The target is the STAS domain of the RsbT co-antagonist protein RsbRA from Bacillus subtilis.

Target sequence: SAPLIPVFENITVMPLVGTIDTERAKRIMENLLNGVVKHRSQVVLIDITGVPVVDTMVAHHIIQASEAVRLVGAKCLLAGIRPEIAQTIVNLGIDLSQVITKNTLQKGIQTALEMT

Starting antibody Fv, with heavy (H:) and light (L:) chains each numbered sequentially: VH: EVQLVESGGGLVQPGGSLRLSCAASGFTFSDYDMNWVRQAPGKGLEWVGEIEAKIYGGTTHYAESVKGRFTISRDDSKNSLYLQMNSLKTEDTAVYYCARDGFLIYDSGGFHETEFPWGQGTTVTVSS VL: DIVMTQTPLSLSVTPGQPASISCKSSQSLLNLYGNNLLNWVLQKPGQSPQRLIYEGSKRDSGVPDRFSGSGSGTDFTLKISRVEAEDVGVYYCMQTDLLLTFGQGTKLEIK

Backbone model:
């Protein structure tokens, strides 16, 4: 599973590295939600720099995670998304309108700081 | 092959305006953040500003020295990046380059950064 | 704003001898994954800049192994083990952590 790393008082990062299958995605979701509540996160960044393939299954899990974070009262950013992956997500018809996306983790962190 | 070609440079008087263009080819322009970088005669490289790909918000950022005077825009349908320069000063005299941002990617070979290509530059001279 | 400070600003080297260039950043360039977001760029006379080293120490494609980058966080070094005539130009460190900023440049000349 992926760790949640509090980088500032109200900002938490979940770095995802490696292949994400259905079972791992479930554990990621459980850890994410428990960590957001435990750390009282205002903003959560999900960083996918280290995820080599984002297919339809992975994309849907990421969106489900962002929605769940929003329902518990936090904002969610997606960072580390490569241009071809971002285009693939859009071409698959997946709605990113409620998720702020940034090219790099550092851009995501800067954006999160501006939101708190 | 990735190519970036700047144009629109020239001689202009202080207080004048000039619009630079950067034509991109060999890659999906709309996916990338883009930068303008300049180099005054005999001086080092100076970042001017950036514009994000629209999927990342399309936000612009500027160096303090040009804030309020320069505007960066893009037209993804024409694979083109623009720099509108207003209220030009002699200090703005430089060669202006466009540059494509790189990415850090992770695969079976580990982390590696994509290319960071630069254009050939276009010369702006601000002189009375 | 991340400030990049480069030393020396000029370097005159006898062919075949080593050269070393230092770059210091005003804040750490090390990301959460342990990658240093520091690049070395060479501008040969009359040419556009071209990247030599990325992530502090990784050589770009086609860059000779006499070029090596080292350092982490705020302190970085570019070394050329044996300077050749083709190495003449201005070397810049460039951070890509947040926006872009450059060191002042180091002009390398052959004695």
């Amino acid at each position: 599973s992926a760790p949640l790393i509090p980088v500032f008082e109200n900002i938490t990062v979940m770095p995802l590295v490696g292949t994400i299958d259905t079972e791992r995605a479930k554990r990621i979701m459980e850890n994410l939600l428990n960590g957001v509540v435990k750390h009282r996160s205002q903003v959560v960044l999900i960083d996918i720099t280290g995820v080599p393939v984002v297919d339809t299954m992975v994309a849907h899990h990421i969106i489900q995670a962002s929605e769940a974070v929003r329902l518990v009262g936090a904002k969610c950013l997606l960072a580390g998304i490569r241009p071809e992956i971002a285009q693939t997500i859009v071409n698959l018809g997946i709605d990113l309108s409620q998720v702020i996306t940034k090219n790099t983790l550092q851009k995501g962190i800067q954006t999160a700081l501006e939101m708190t | 092959e990735v190519q970036l070609v700047e144009s629109g440079g020239g001689l202009v008087q202080p207080g004048g305006s000039l619009r630079l263009s950067c034509a991109a080819s060999g890659f999906t322009f709309s996916d990338y953040d883009m930068n303008w970088v300049r180099q005054a005669p005999g001086k080092g490289l100076e970042w001017v500003g950036e514009i994000e790909a629209k999927i990342y918000g399309g936000t612009t950022h500027y160096a303090e020295s040009v804030k309020g005077r320069f505007t960066i825009s893009r037209d993804d349908s024409k694979n083109s990046l623009y720099l509108q320069m207003n209220s030009l000063k002699t200090e703005d005299t430089a060669v202006y380059y466009c540059a494509r941002d790189g990415f850090l990617i992770y695969d079976s070979g580990g982390f590696h950064e994509t290319e960071f290509p630069w254009g050939q530059g276009t010369t702006v001279t601000v002189s009375s | 704003d991340i400030v990049m400070t480069q030393t020396p600003l000029s370097l005159s080297v006898t062919p075949g001898q080593p050269a070393s260039i230092s770059c210091k950043s005003s804040q750490s360039l090390l990301n959460l994954y342990g990658n240093n977001l520091l690049n070395w760029v060479l501008q040969k006379p009359g040419q556009s800049p071209q990247r030599l080293i990325y992530e502090g120490s990784k050589r770009d494609s086609g860059v000779p192994d006499r070029f090596s980058g080292s350092g982490s966080g705020t302190d970085f070094t570019l070394k050329i083990s044996r300077v050749e005539a083709e190495d003449v130009g201005v070397y810049y460190c460039m951070q890509t952590d947040l926006l872009l900023t450059f060191g002042q440049g180091t002009k390398l000349e052959i004695k």

All structures and outcomes here come from computation, and none has been measured.

## Mutant 1

With H:Y56Q, L:Y33K and L:D97L, the modelled interaction gets weaker. In the starting design, H:Tyr56 lies against target Ile81, Lys102 and Asn103, L:Tyr33 meets target Pro15 and hydrogen-bonds to Asp47, and L:Asp97 touches target Gln106. The mutant cannot be placed reliably on the target, so its contacts are unknown, though losing the tyrosines is a plausible cause. The starting design remains the current lead.

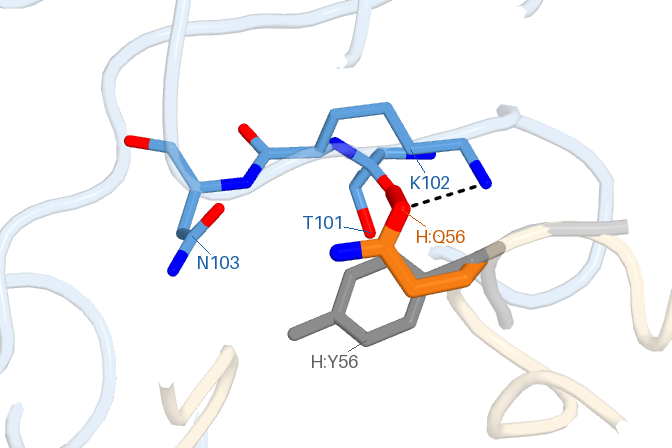
H:Y56Q near target Thr101, Lys102 and Asn103 (blue), with the old binder laid onto the new pose, the old side chain gray and the new one orange. Each close-up shows one of several predicted models, with close polar atoms joined by dashes; the discussion ignores those that don't recur across predictions.

## Mutant 2

The swaps L:D97N and L:L98T leave predicted binding about the same. L:Asn97 only grazes target Gln106, and the shorter L:Thr98 gives up the leucine's contact with target Gln110. These contacts appear to contribute little, and neither swap is kept.

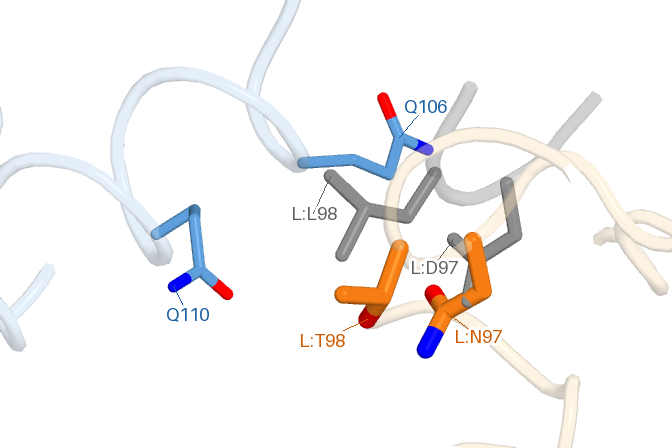
L:D97N and L:L98T beside target Gln106 and Gln110.

## Mutant 3

Combining H:D33N, H:I55L and H:F111Q makes the modelled interaction much stronger. H:Asn33 trades a salt bridge with target Lys107 for a hydrogen bond to Asn103. H:Leu55 keeps the isoleucine's contacts, while H:Gln111 loses steady contact with target Thr49. Elsewhere, H:His61 gains a hydrogen bond to target Gln110. These modest exchanges do not explain so large a gain, but the mutant becomes the current lead.

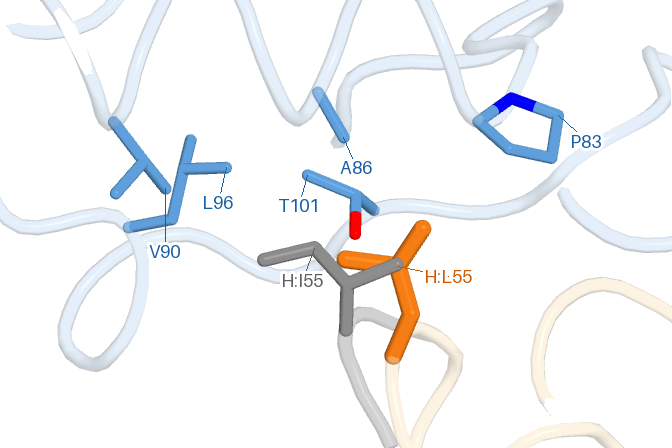
H:I55L among target Pro83, Ala86, Val90, Leu96 and Thr101.

## Mutant 4

Adding H:L55F, H:G102Y and H:F103Y is expected to give a stronger binder. Where leucine rested on target Ala86 alone, H:Phe55 also reaches Ile81, Ile89, Val90 and Thr101, keeping its backbone hydrogen bond to Thr101. H:Tyr102 brushes the target where glycine made no steady contact, and H:Tyr103 touches target Arg82 as well as Pro83. A broad nonpolar ring at H:55 probably fills that largely hydrophobic patch better, although its effect is not isolated. All three swaps carry forward.

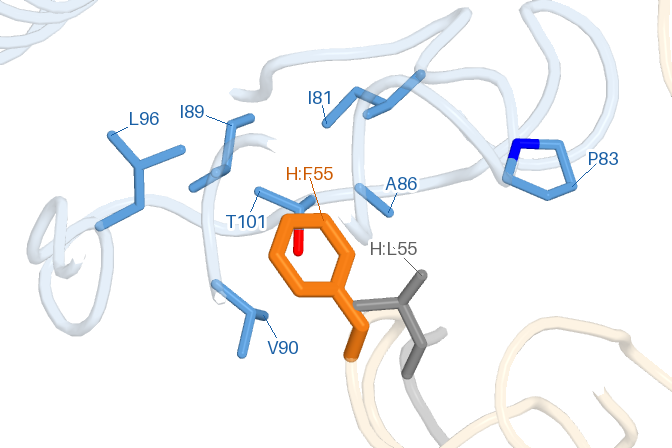
H:L55F with target Ile81, Ala86, Ile89, Val90 and Thr101.

## Mutant 5

H:F55I, H:Q111F and L:D97F together weaken the modelled interaction. H:Ile55 retains only the contact with target Ala86 and the backbone bond to Thr101. H:Phe111 spreads from target Thr49 onto Val17 and Gly50, while L:Phe97 skims target Gln106 as the aspartate did. The added contacts apparently cannot make up for the ring lost at H:55, and the current lead stands.

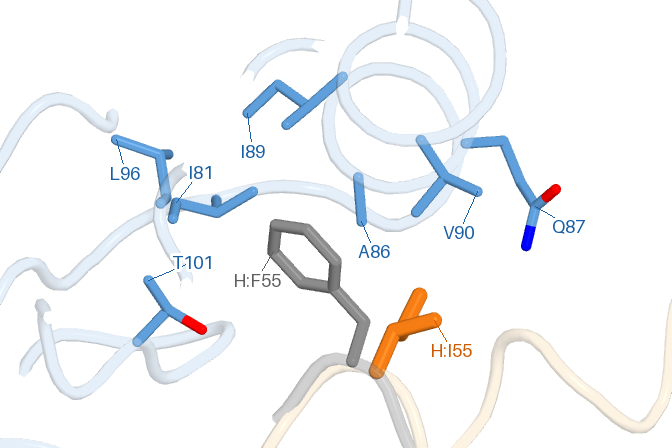
H:F55I facing target Ile81, Ala86, Ile89, Val90 and Thr101.

## Mutant 6

The single swap H:D31Y strengthens the modelled interaction. Aspartate touched only target Pro83, whereas tyrosine extends along the helix to Ala86, Gln87 and Val90. Its ring likely covers this partly nonpolar surface better than a short, charged side chain can. H:Glu52 also gains a salt bridge with target Lys107, and H:Tyr103 a hydrogen bond to target Glu84. H:Tyr31 joins the current lead.

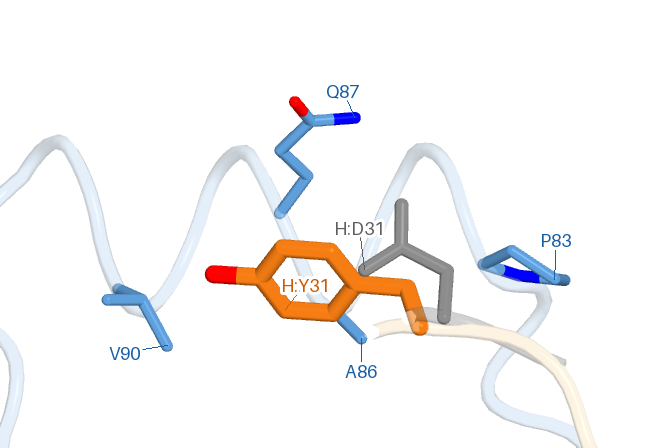
H:D31Y alongside target Pro83, Ala86, Gln87 and Val90.

## Mutant 7

A design carrying H:Y31D and H:F55I is expected to be a much weaker binder. H:Asp31 falls back to target Pro83 alone, and H:Ile55 holds only its backbone bond to target Thr101. Both rings covered target Ala86 and Val90, so removing them together probably leaves that helix face exposed. The current lead keeps both.

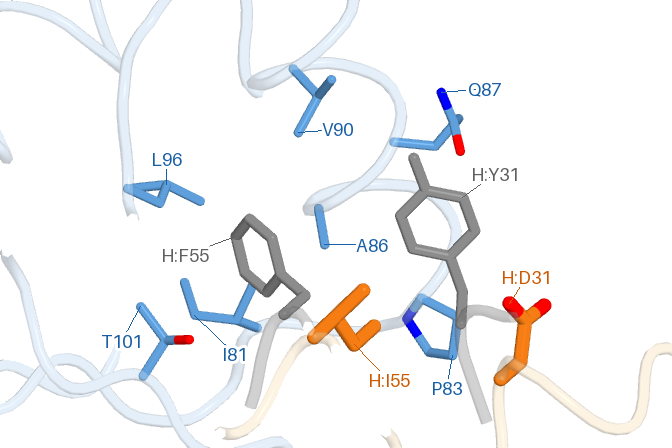
H:Y31D and H:F55I around target Ile81, Pro83, Ala86, Gln87 and Val90.

## Mutant 8

After H:F55I, H:Y103F and L:D97F, the modelled interaction gets much weaker. H:Ile55 again loses most of the hydrophobic patch, and H:Tyr31 slips off target Pro83 and Val90. Lacking a hydroxyl, H:Phe103 cannot hydrogen-bond to target Glu84, while L:Phe97 hardly reaches target Gln106. Several losses around one helix may add up, and the mutant is set aside.

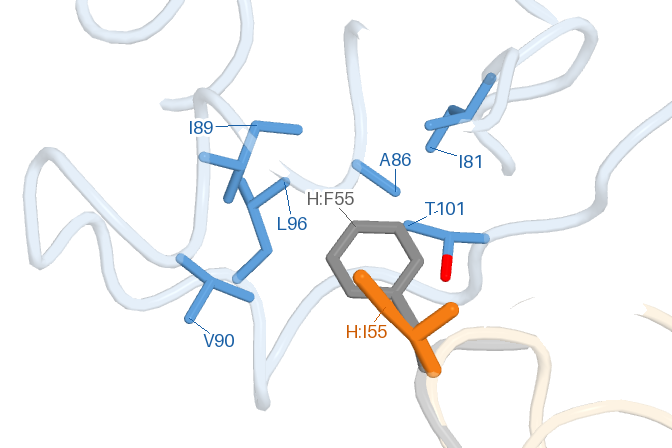
H:F55I near target Ile81, Ala86, Ile89, Val90 and Leu96.

## Mutant 9

H:F55H, L:Y33I and L:D97Y yield what is predicted to be a far weaker binder. Histidine is aromatic but smaller and more polar than phenylalanine, and it keeps only target Ala86 and the backbone bond to Thr101. L:Ile33 still meets target Pro15 but loses the hydrogen bond to Asp47. L:Tyr97 settles against target Gln106, seemingly too little to compensate. None of these swaps is kept.

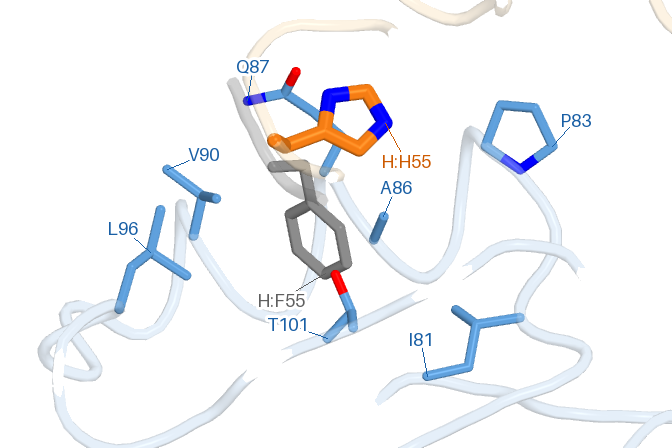
H:F55H among target Ile81, Pro83, Ala86, Val90 and Thr101.

## Mutant 10

Pairing H:F55P with H:Y106E makes the modelled interaction weaker. Proline, which has no backbone NH, loses both the hydrophobic contacts and the hydrogen bond to target Thr101. H:Glu106 only skims target Thr49 and Gly50, where tyrosine covered both along with Val17. Either loss could account for the result, and the current lead is unchanged.

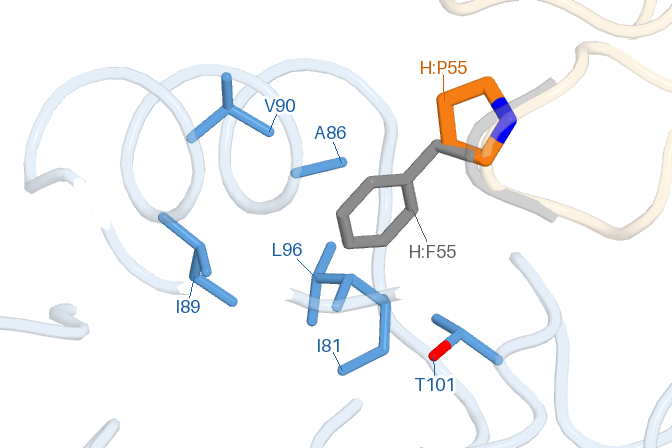
H:F55P beside target Ile81, Ala86, Ile89, Val90 and Thr101.

## Mutant 11

With H:N33D and L:D97T, the design is expected to be a stronger binder. H:Asp33 exchanges the hydrogen bond to target Asn103 for its original salt bridge with Lys107. H:Asp101 also pairs with that lysine as H:Glu52 lets go, and H:Tyr102 gains a backbone hydrogen bond to target Asn103. L:Thr97 remains in marginal contact with target Gln106.

Charge pairing may help here, but the opposite swap at H:33 was part of the large gain in mutant 3, so aspartate cannot be credited alone. Both swaps enter the current lead.

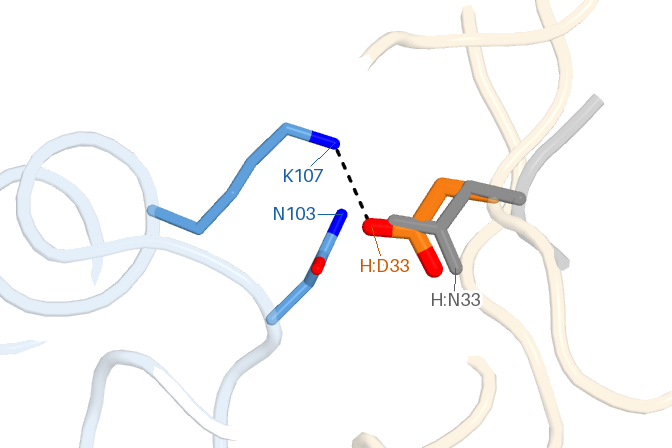
H:N33D with target Asn103 and Lys107.

## Mutant 12

On its own, H:Y102E weakens the modelled interaction. The tyrosine rested on target Thr104 and made a backbone hydrogen bond to Asn103, whereas glutamate only brushes them. H:Leu104 also loses target Thr104. Since glutamate has the same backbone atoms, the ring may help by holding the loop in position. The tyrosine stays.

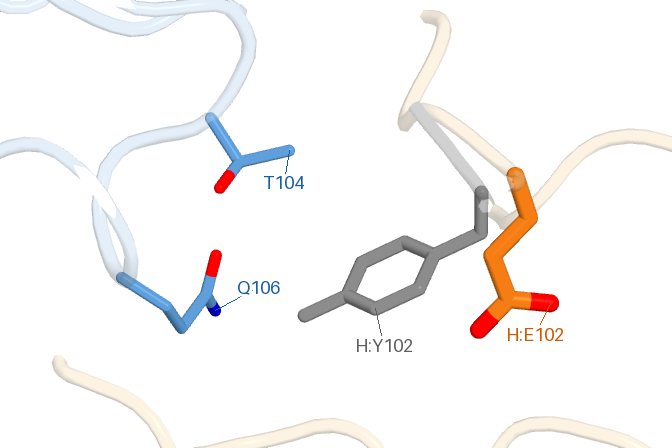
H:Y102E next to target Thr104 and Gln106.

## Mutant 13

The swaps H:D33Y, H:Y103D and H:I105W are expected to produce a weaker binder. H:Tyr33 hydrogen-bonds to target Asn103 but forfeits the Lys107 salt bridge. H:Asp103 loses target Arg82 and brings a negative charge close to Glu84, which probably repels it. H:Trp105 makes fuller contact with target Arg82, but H:Phe55 loses its hold on target Thr101. The current lead is retained.

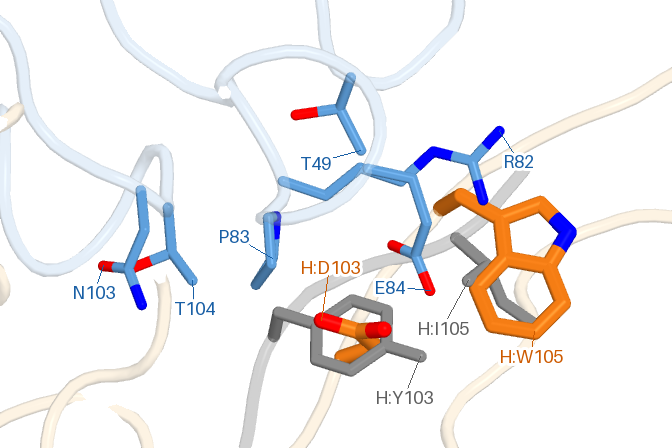
H:Y103D and H:I105W near target Thr49, Arg82, Pro83 and Glu84.

## Mutant 14

H:Y31D, H:I105G and H:Q111F leave the modelled interaction slightly weaker. H:Asp31 gives up target Ala86 and Val90, though it keeps Pro83 and hydrogen-bonds to Gln87. H:Ile105 had little contact to lose, and H:Phe111 adds target Val17 and Gly50. The new contacts may soften the loss of the tyrosine, but the swaps are not carried forward.

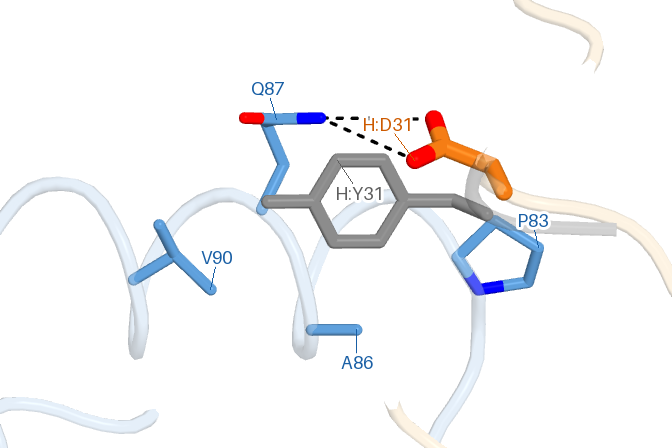
H:Y31D alongside target Pro83, Ala86, Gln87 and Val90.

## Mutant 15

When H:Y102T is combined with L:T97L, the modelled interaction gets weaker. Like glutamate before it, H:Thr102 loses the backbone bond to target Asn103 and scarcely reaches Thr104. L:Leu97 sits more firmly against target Gln106, apparently without offsetting that loss. Neither swap is kept.

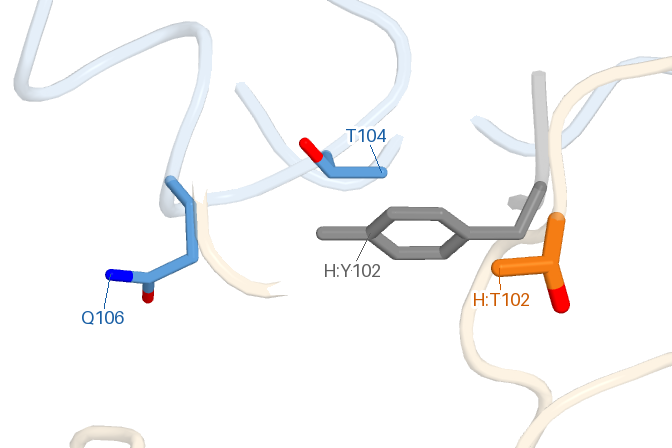
H:Y102T next to target Thr104 and Gln106.

## The resulting design

Mutant 11 is the best overall and is expected to be a much stronger binder than the starting design. It carries H:D31Y, H:I55F, H:G102Y, H:F103Y, H:F111Q and L:D97T, with H:33 back at its original aspartate.

Final sequence: VH: EVQLVESGGGLVQPGGSLRLSCAASGFTFSYYDMNWVRQAPGKGLEWVGEIEAKFYGGTTHYAESVKGRFTISRDDSKNSLYLQMNSLKTEDTAVYYCARDYYLIYDSGGQHETEFPWGQGTTVTVSS VL: DIVMTQTPLSLSVTPGQPASISCKSSQSLLNLYGNNLLNWVLQKPGQSPQRLIYEGSKRDSGVPDRFSGSGSGTDFTLKISRVEAEDVGVYYCMQTTLLLTFGQGTKLEIK

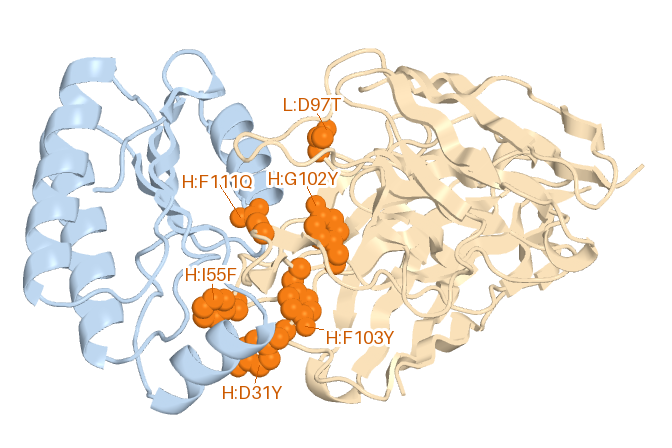
The whole final complex, with the target pale blue, the binder pale orange and side chains that differ from the start as orange spheres.

## What this target wants

The predictions favor large aromatic side chains at three heavy-chain positions. H:Tyr31 covers the target helix from Pro83 to Val90, and H:Tyr102 sits at target Asn103 and Thr104, each supported by a single-swap comparison. H:Phe55 fills the patch formed by target Ile81, Ala86, Ile89 and Val90. Every mutant replacing it with isoleucine, histidine or proline is predicted to bind more weakly, though each also carries other swaps.

Around this core, the favored design places acidic side chains opposite target lysines: H:Asp33, H:Glu50 and H:Asp101 at Lys107, and H:Glu52 at Lys102. It also keeps tyrosines, which offer both a broad surface and hydrogen bonding, at H:56, H:103, H:106 and L:33, although the evidence for these comes only from combined swaps. L:97, L:98 and H:111 show no clear preference.

The predictions argue against trading the interface rings for small or charged side chains, and against placing an acid at H:103 beside target Glu84.